Side-chain swaps in a nanobody modelled against ribosomal protein bL12

The starting design was a 118-residue nanobody (VHH) that could not be placed with confidence anywhere on its target, the large ribosomal subunit protein bL12. All structures and effects on binding described here were computed predictions, not measurements.

Target sequence: MSLTNEQIVDAIAEKSLMEVMELVKAIEEKFGVSAAAPVAAAAAGPAAVVEEQTEFTVVLTSPGANKVAAIKAVRGVTGLGLKEAKDLTEAGGILKEGVSKDEAEKIKKEMTEAGATVEVK

Starting nanobody: QVQLVESGGGLVQAGGSLRLSCAASGSTFDLYYMGWYRQAPGKQRDFLAVILRSGSPYYADSVKGRFTISRDNAKNTAYLQMNSLKVEDTAVYYCAAQESEESAYYYWGQGTQVTVSS

Predicted structure:
């Protein structure tokens, strides 16, 4: 005897938020997977509650007056060779994509200390 | 290697609008961040905007709210919609493609002139 999808939905609707979260964890354990459900959040997931951006992009908008310092900082942030870092520093553009908030702010601080202007978004 | 050709520049009255296009050829467009820059006579080239492969745009403060960058990957083209143009926006506008992988290598267009008259 299998449950219909409607019966399952009704049973879940009777549960509290905490009970639903425990059910999700049990399902993850049973199937041996992380709940990498579509990034569109489940209705009650903790990630949906936060709605804070978790991946950030750091964009260099100006190298500032001290290009040598800015180039050195770009090399430290990106790991690029000198030529590539110089080109990026002079043109501006993406320094890092998909980093945490803490890392993005660290990069912004380092670039600002070198006299450059970056935006974190 | 990607080759970029800008178009859509010209003379426009202050307060007016222009849409610049940057057609790319010779490579997979989807692999690049696309950017717009400008250079007025006697000044350094200014960063204006960049758009990620995903379509997420980023703008310099000087043009935020007036300029909109976009891309159409099916047409291998990036756009810059420029609204509420001012005389100070007069410059040569450049499109650039930035590689998103191991080297931040840049490819530049030849530029298109935008002149804003009062």

Numbering runs sequentially along each chain rather than following an antibody scheme. Each mutant was made from the running best, initially the starting design, and compared with it.

1. The first swap was Y to R at position 33, in the nanobody's CDR1, where no contacts could yet be assigned. The predicted change in binding was a decrease. The mutant also lacked a reliable placement, so contacts offered no explanation, and the starting design was retained.

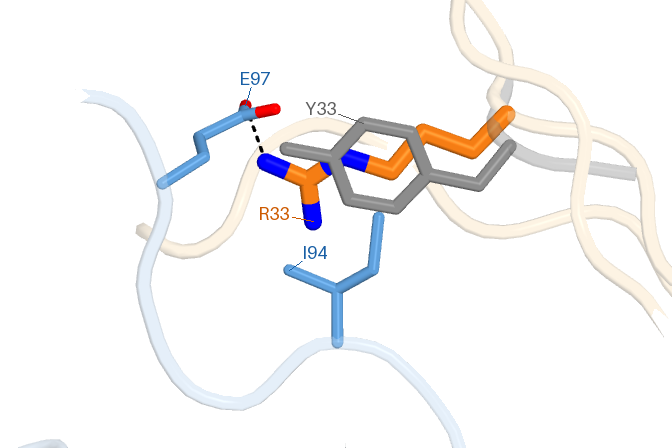
The Y to R swap at position 33 near target I94 and E97, with the old side chain gray, the new one orange and target residues blue. In every panel, a dashed line is a polar contact in that particular model; the discussion ignores those that don't recur across predictions.

2. S to D at position 56 (CDR2) was combined with Y to F at position 106 (CDR3), neither having known contacts. Binding was predicted to be stronger than that of the running best, and both swaps were kept. The nanobody now had a defined pose, in which F106 rested against target helix residues L88 and A91, while D56 made no lasting contact. That nonpolar patch plausibly suited an aromatic ring, but neither swap was tested alone.

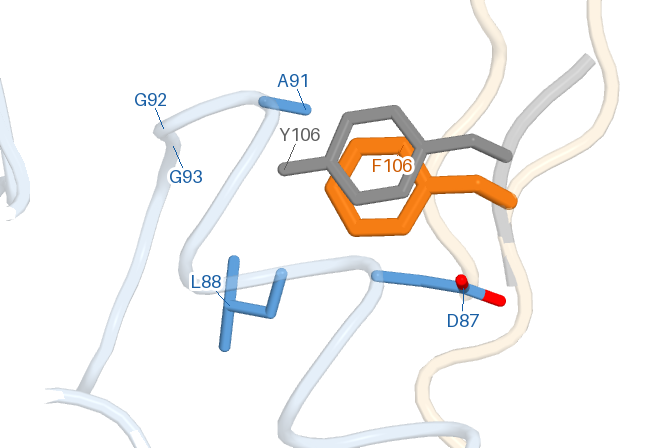
The Y to F swap at position 106, with target D87, L88, A91, G92 and G93.

3. Y to K at position 59 (CDR2) was paired with S to A at position 103 (CDR3). Y59 had only grazed target E119, and S103 target L80 and E84. This form was modelled to grip the target about as tightly, and was not adopted. Both contacts stayed marginal, although the nanobody's F47 gained contact with target G92. The lysine formed no salt bridge, and neither side chain appeared to contribute much.

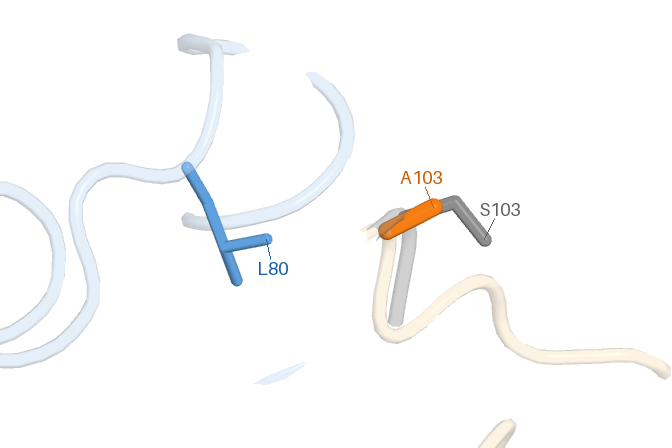
The S to A swap at position 103, with target L80.

4. Y to R at position 33 was tried again, with Y to D at position 105 (CDR3). Y33 had lain against target I94 and E97 and hydrogen-bonded to the latter, while Y105 had touched and hydrogen-bonded to target E84. Predicted binding fell sharply, and the mutant was discarded. It could no longer be placed reliably. Loss of the ring over I94 and an acid introduced near E84 were both possible causes.

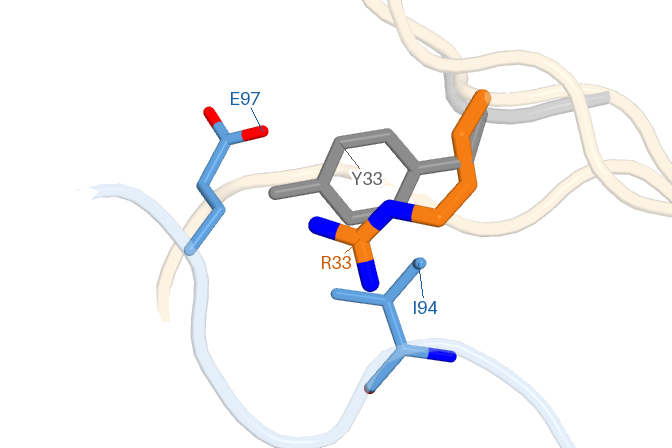
The Y to R swap at position 33, laid onto the earlier design's pose, with target I94 and E97.

5. Y to N at position 105 alone replaced the ring that met target E84. Computed binding was on par with that of the running best, which stood. N105 merely brushed E84, suggesting that the tyrosine's packing and hydrogen bond were dispensable.

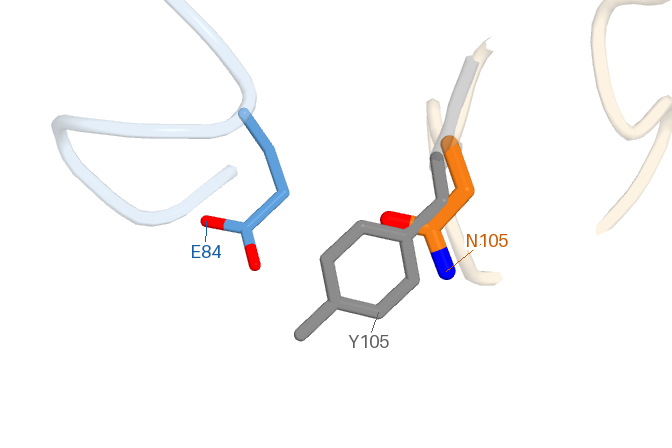
The Y to N swap at position 105, with target E84.

6. Y to F at position 58 (CDR2) removed a hydroxyl from a residue that had hydrogen-bonded to target T57 and rested on target strand residues T57, V59 and K121. This form was predicted to hold the target more tightly and became the running best. F58 kept that packing and added target E119. The nanobody's V50 reached target V59, its P57 backbone hydrogen-bonded to target K121, and its K64 traded an unfavorable approach to K121 for a salt bridge with E119. Y105 lost its packing against target E84. Removing the hydroxyl probably let CDR2 settle better against the strands.

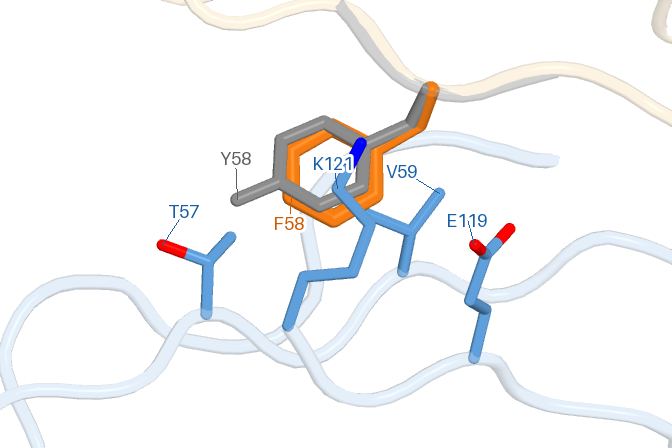
The Y to F swap at position 58, with the old binder laid onto the new pose and target T57, V59, E119 and K121 drawn.

7. S to G at position 103 removed a side chain that scarcely reached target L80 and E84. Predicted binding was essentially unchanged, and the swap was not kept. Glycine was as peripheral as serine and alanine had been.

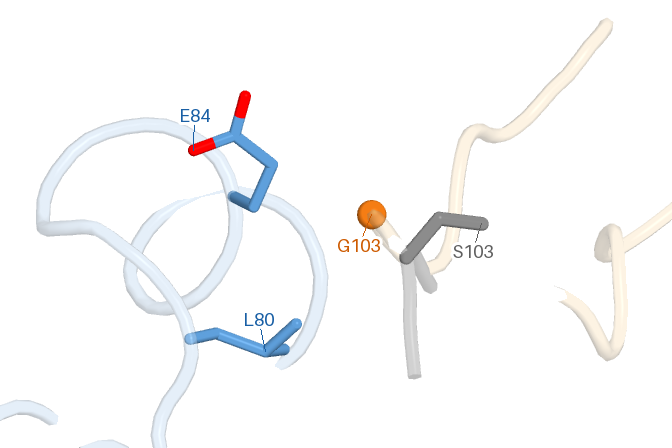
The S to G swap at position 103, with target L80 and E84.

8. Four swaps were combined: D to S at position 30 (CDR1), L to T at position 52 (CDR2), S to G at position 103 and F to Y at position 106. D30 had made no steady contact and S103 very little, whereas L52 had pressed on target T57 and I94, and F106 on target L88 and A91. Modelled binding exceeded that of the running best, and all four were carried forward. The restored Y106 kept the ring's contacts and added a hydrogen bond to the backbone of target G92. T52 only skimmed target T57, I94 and E97, while S30 and G103 remained peripheral. The hydrogen bond was a plausible contributor, but its effect was not isolated.

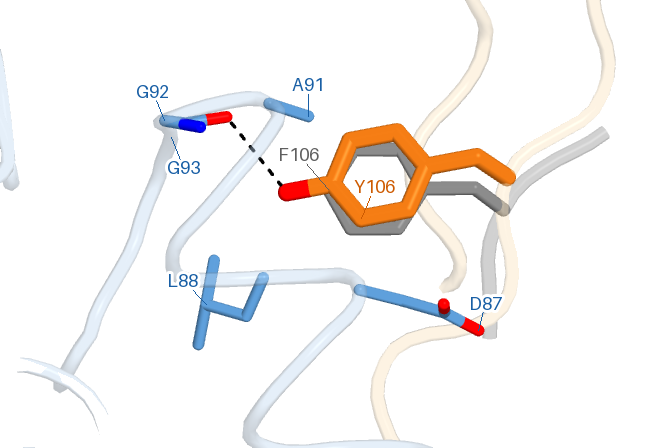
The F to Y swap at position 106, with target D87, L88, A91, G92 and G93.

9. Y to G at position 33 and Y to E at position 106 replaced the rings covering target I94 and E97, and target L88, A91 and G92, respectively. This form was expected to grip less tightly and was dropped. G33 hardly reached I94, and E106 made no persistent contact. The nanobody's Y105 took over the contacts of Y106, including the hydrogen bond, suggesting that this patch favored a ring over a carboxylate. Nothing replaced Y33.

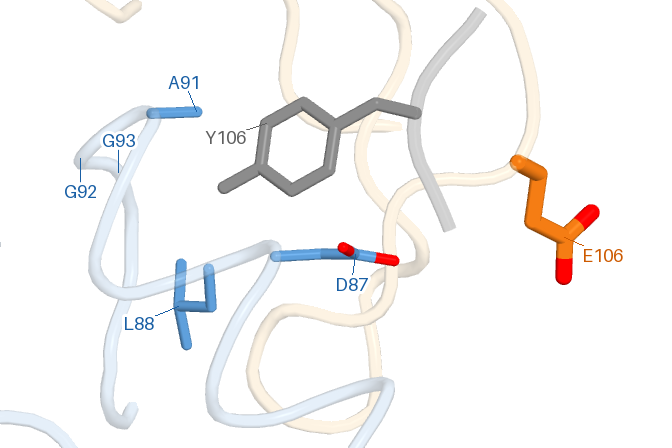
The Y to E swap at position 106, with target D87, L88, A91, G92 and G93.

10. F to K at position 58 was paired with Q to M at position 98 (CDR3). F58 had covered target T57, V59, E119 and K121, and Q98 had lain against target G93 and I94, hydrogen-bonding to the I94 backbone. The predicted change was a large decrease, and neither swap was kept. No dependable pose remained. Lysine lacks a flat packing face and methionine lacks glutamine's amide, so either could have been responsible.

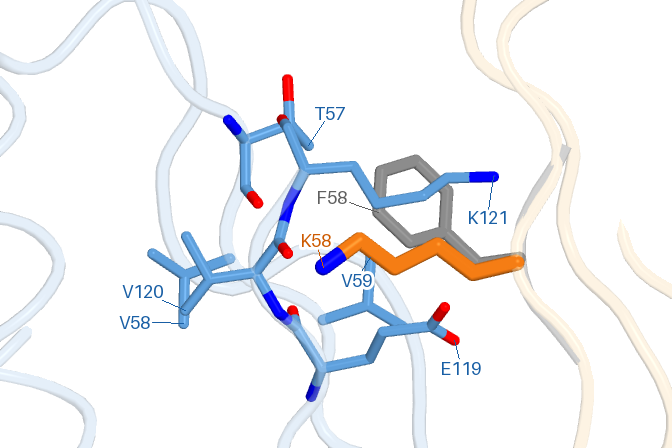
The F to K swap at position 58, laid onto the earlier design's pose, with target T57, V58, V59, E119, V120 and K121.

11. V to Y at position 50 (CDR2) enlarged a residue that sat against target V59 and I94. Computed binding was far weaker than that of the running best, which was retained. The placement became uncertain, probably because a space suited to valine could not accommodate tyrosine.

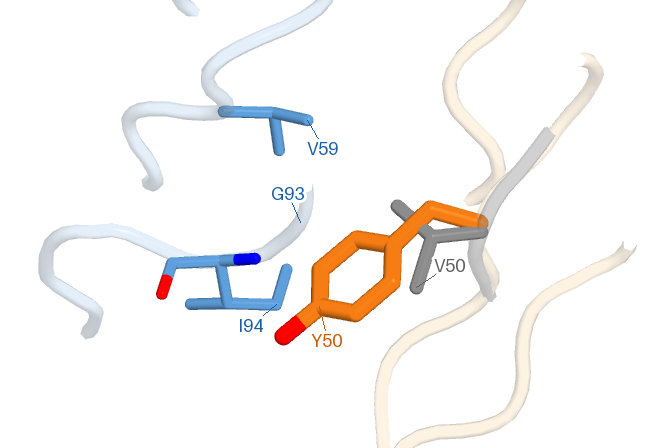
The V to Y swap at position 50, laid onto the earlier design's pose, with target V59, G93 and I94.

12. P to L at position 57 (CDR2) changed a residue whose backbone hydrogen-bonded to target K121. This form was predicted to grip much less tightly and was set aside. The hydrogen bond survived and the nanobody's A104 gained contact with target E84, so the contacts did not explain the loss. Proline's rigidity may have helped hold CDR2 in shape.

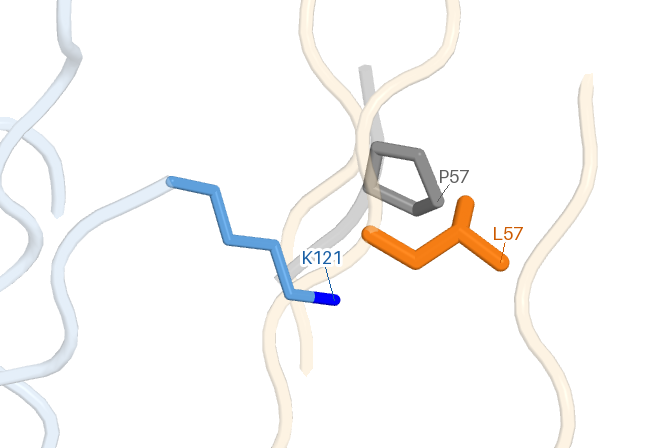
The P to L swap at position 57, with target K121.

13. R to Y at position 53 (CDR2) was combined with F to N at position 58 and Y to V at position 106. R53 had formed a salt bridge with target E97, F58 had covered the strands around target V59, and Y106 had met target L88, A91 and G92. Predicted binding dropped steeply, and the running best stood. The mutant had no trustworthy pose. A charge pair and two rings were removed together, so the loss could not be apportioned.

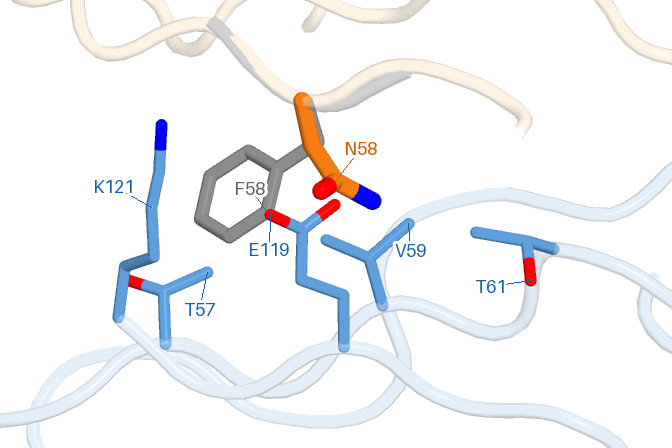
The F to N swap at position 58, laid onto the earlier design's pose, with target T57, V59, T61, E119 and K121.

14. Y to I at position 33 replaced the ring that lay on target I94 and hydrogen-bonded to target E97. Binding was modelled as weaker than that of the running best, and the swap was rejected. I33 still touched I94 but lost E97, suggesting that nonpolar contact alone did not fully serve this patch.

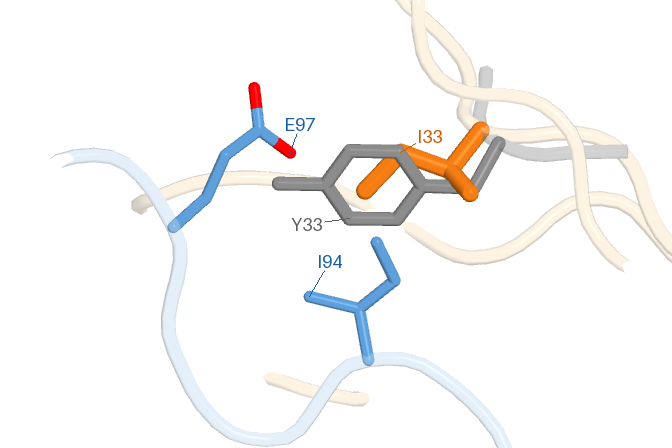
The Y to I swap at position 33, with target I94 and E97.

15. A to S at position 104 (CDR3) accompanied Y to K at position 105. A104 had touched target L88, and Y105 was again packing against and hydrogen-bonding to target E84. This form was predicted to grip more tightly, and both swaps were adopted. S104 contacted target L80 instead, while K105 formed no stable contact, even with E84. The contacts did not account for the gain.

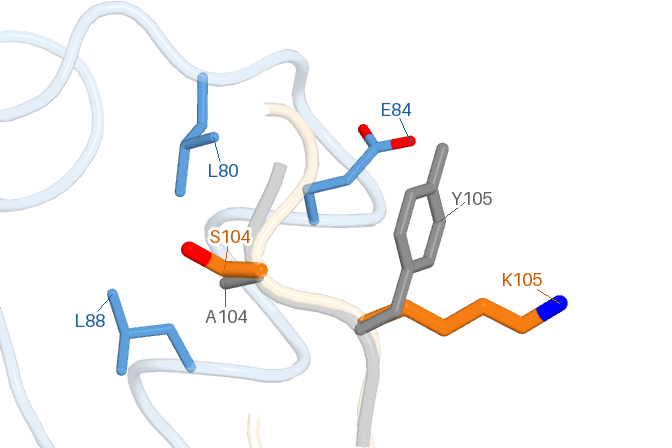
The A to S swap at position 104 and Y to K swap at position 105, with target L80, E84 and L88.

16. Y to G at position 33 was combined with Y to F at position 59 and S to Y at position 100 (CDR3). Y33 had engaged target I94 and E97, Y59 had hydrogen-bonded through its backbone to target E119, and S100 had made no steady contact. The predicted change was an increase, and all three were kept. Y100 now lay against I94 and E97 and hydrogen-bonded to E97, as Y33 had done. G33 scarcely touched I94, the nanobody's T52 closed against I94, and F59 retained the backbone bond. Glycine probably made room for a ring supplied by another loop, which would explain why it was tolerated here, although no swap was isolated.

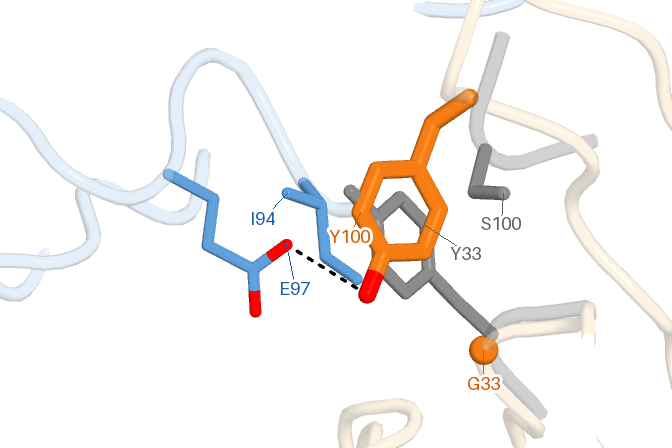
The Y to G swap at position 33 and S to Y swap at position 100, with target I94 and E97.

17. Y to R at position 100 was paired with S to R at position 104. Y100 had covered target I94 and E97, and S104 had touched target L80. Computed binding was weaker than that of the running best, which stayed. R100 formed a salt bridge with E97, and R104 kept L80 while hydrogen-bonding to the backbone of target I94 and L95. However, position 100 and the nanobody's T52 both lost their packing against I94, which the new polar contacts apparently did not offset.

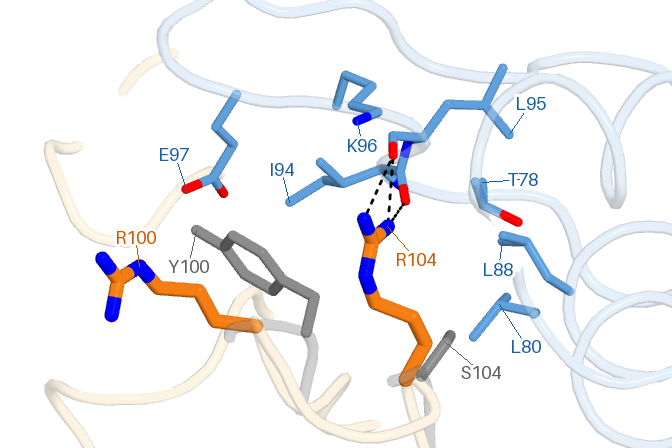
The Y to R swap at position 100 and S to R swap at position 104, with target T78, L80, L88, I94, L95, K96 and E97.

The overall best was mutant 16, which had a confidently modelled interface and was predicted to bind far better than the starting design.

Final nanobody: QVQLVESGGGLVQAGGSLRLSCAASGSTFSLYGMGWYRQAPGKQRDFLAVITRSGDPFFADSVKGRFTISRDNAKNTAYLQMNSLKVEDTAVYYCAAQEYEEGSKYYWGQGTQVTVSS

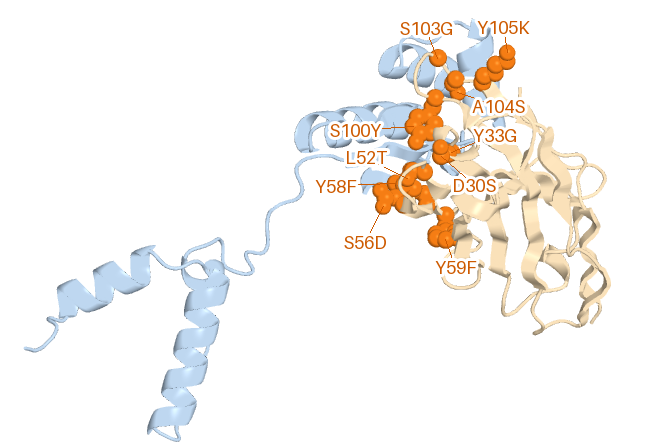
The whole final complex, with the target pale blue, the binder pale orange and side chains that differ from the start as orange spheres.

The predictions favored a binder that covered three neighboring patches. On the strands around target V59, they favored phenylalanine at nanobody position 58, a compact valine at 50 and proline at 57, with backbone hydrogen bonds from positions 57 and 59 and a salt bridge from K64 to target E119. At target I94 and E97, they favored a tyrosine offering both packing and a hydrogen bond, from position 33 or, in the best design, 100, supported by the nanobody's Q98 amide and R53 salt bridge. At target L88, A91 and G92, they favored an aromatic ring at position 106, alongside framework residues Y37, F47 and W108. Nanobody positions 103 and 105 were more tolerant. The changes to avoid, by these predictions, were a bulky ring at position 50, leucine in place of the proline at 57, and combinations that exchanged interface rings for charged or small residues and left their patches uncovered.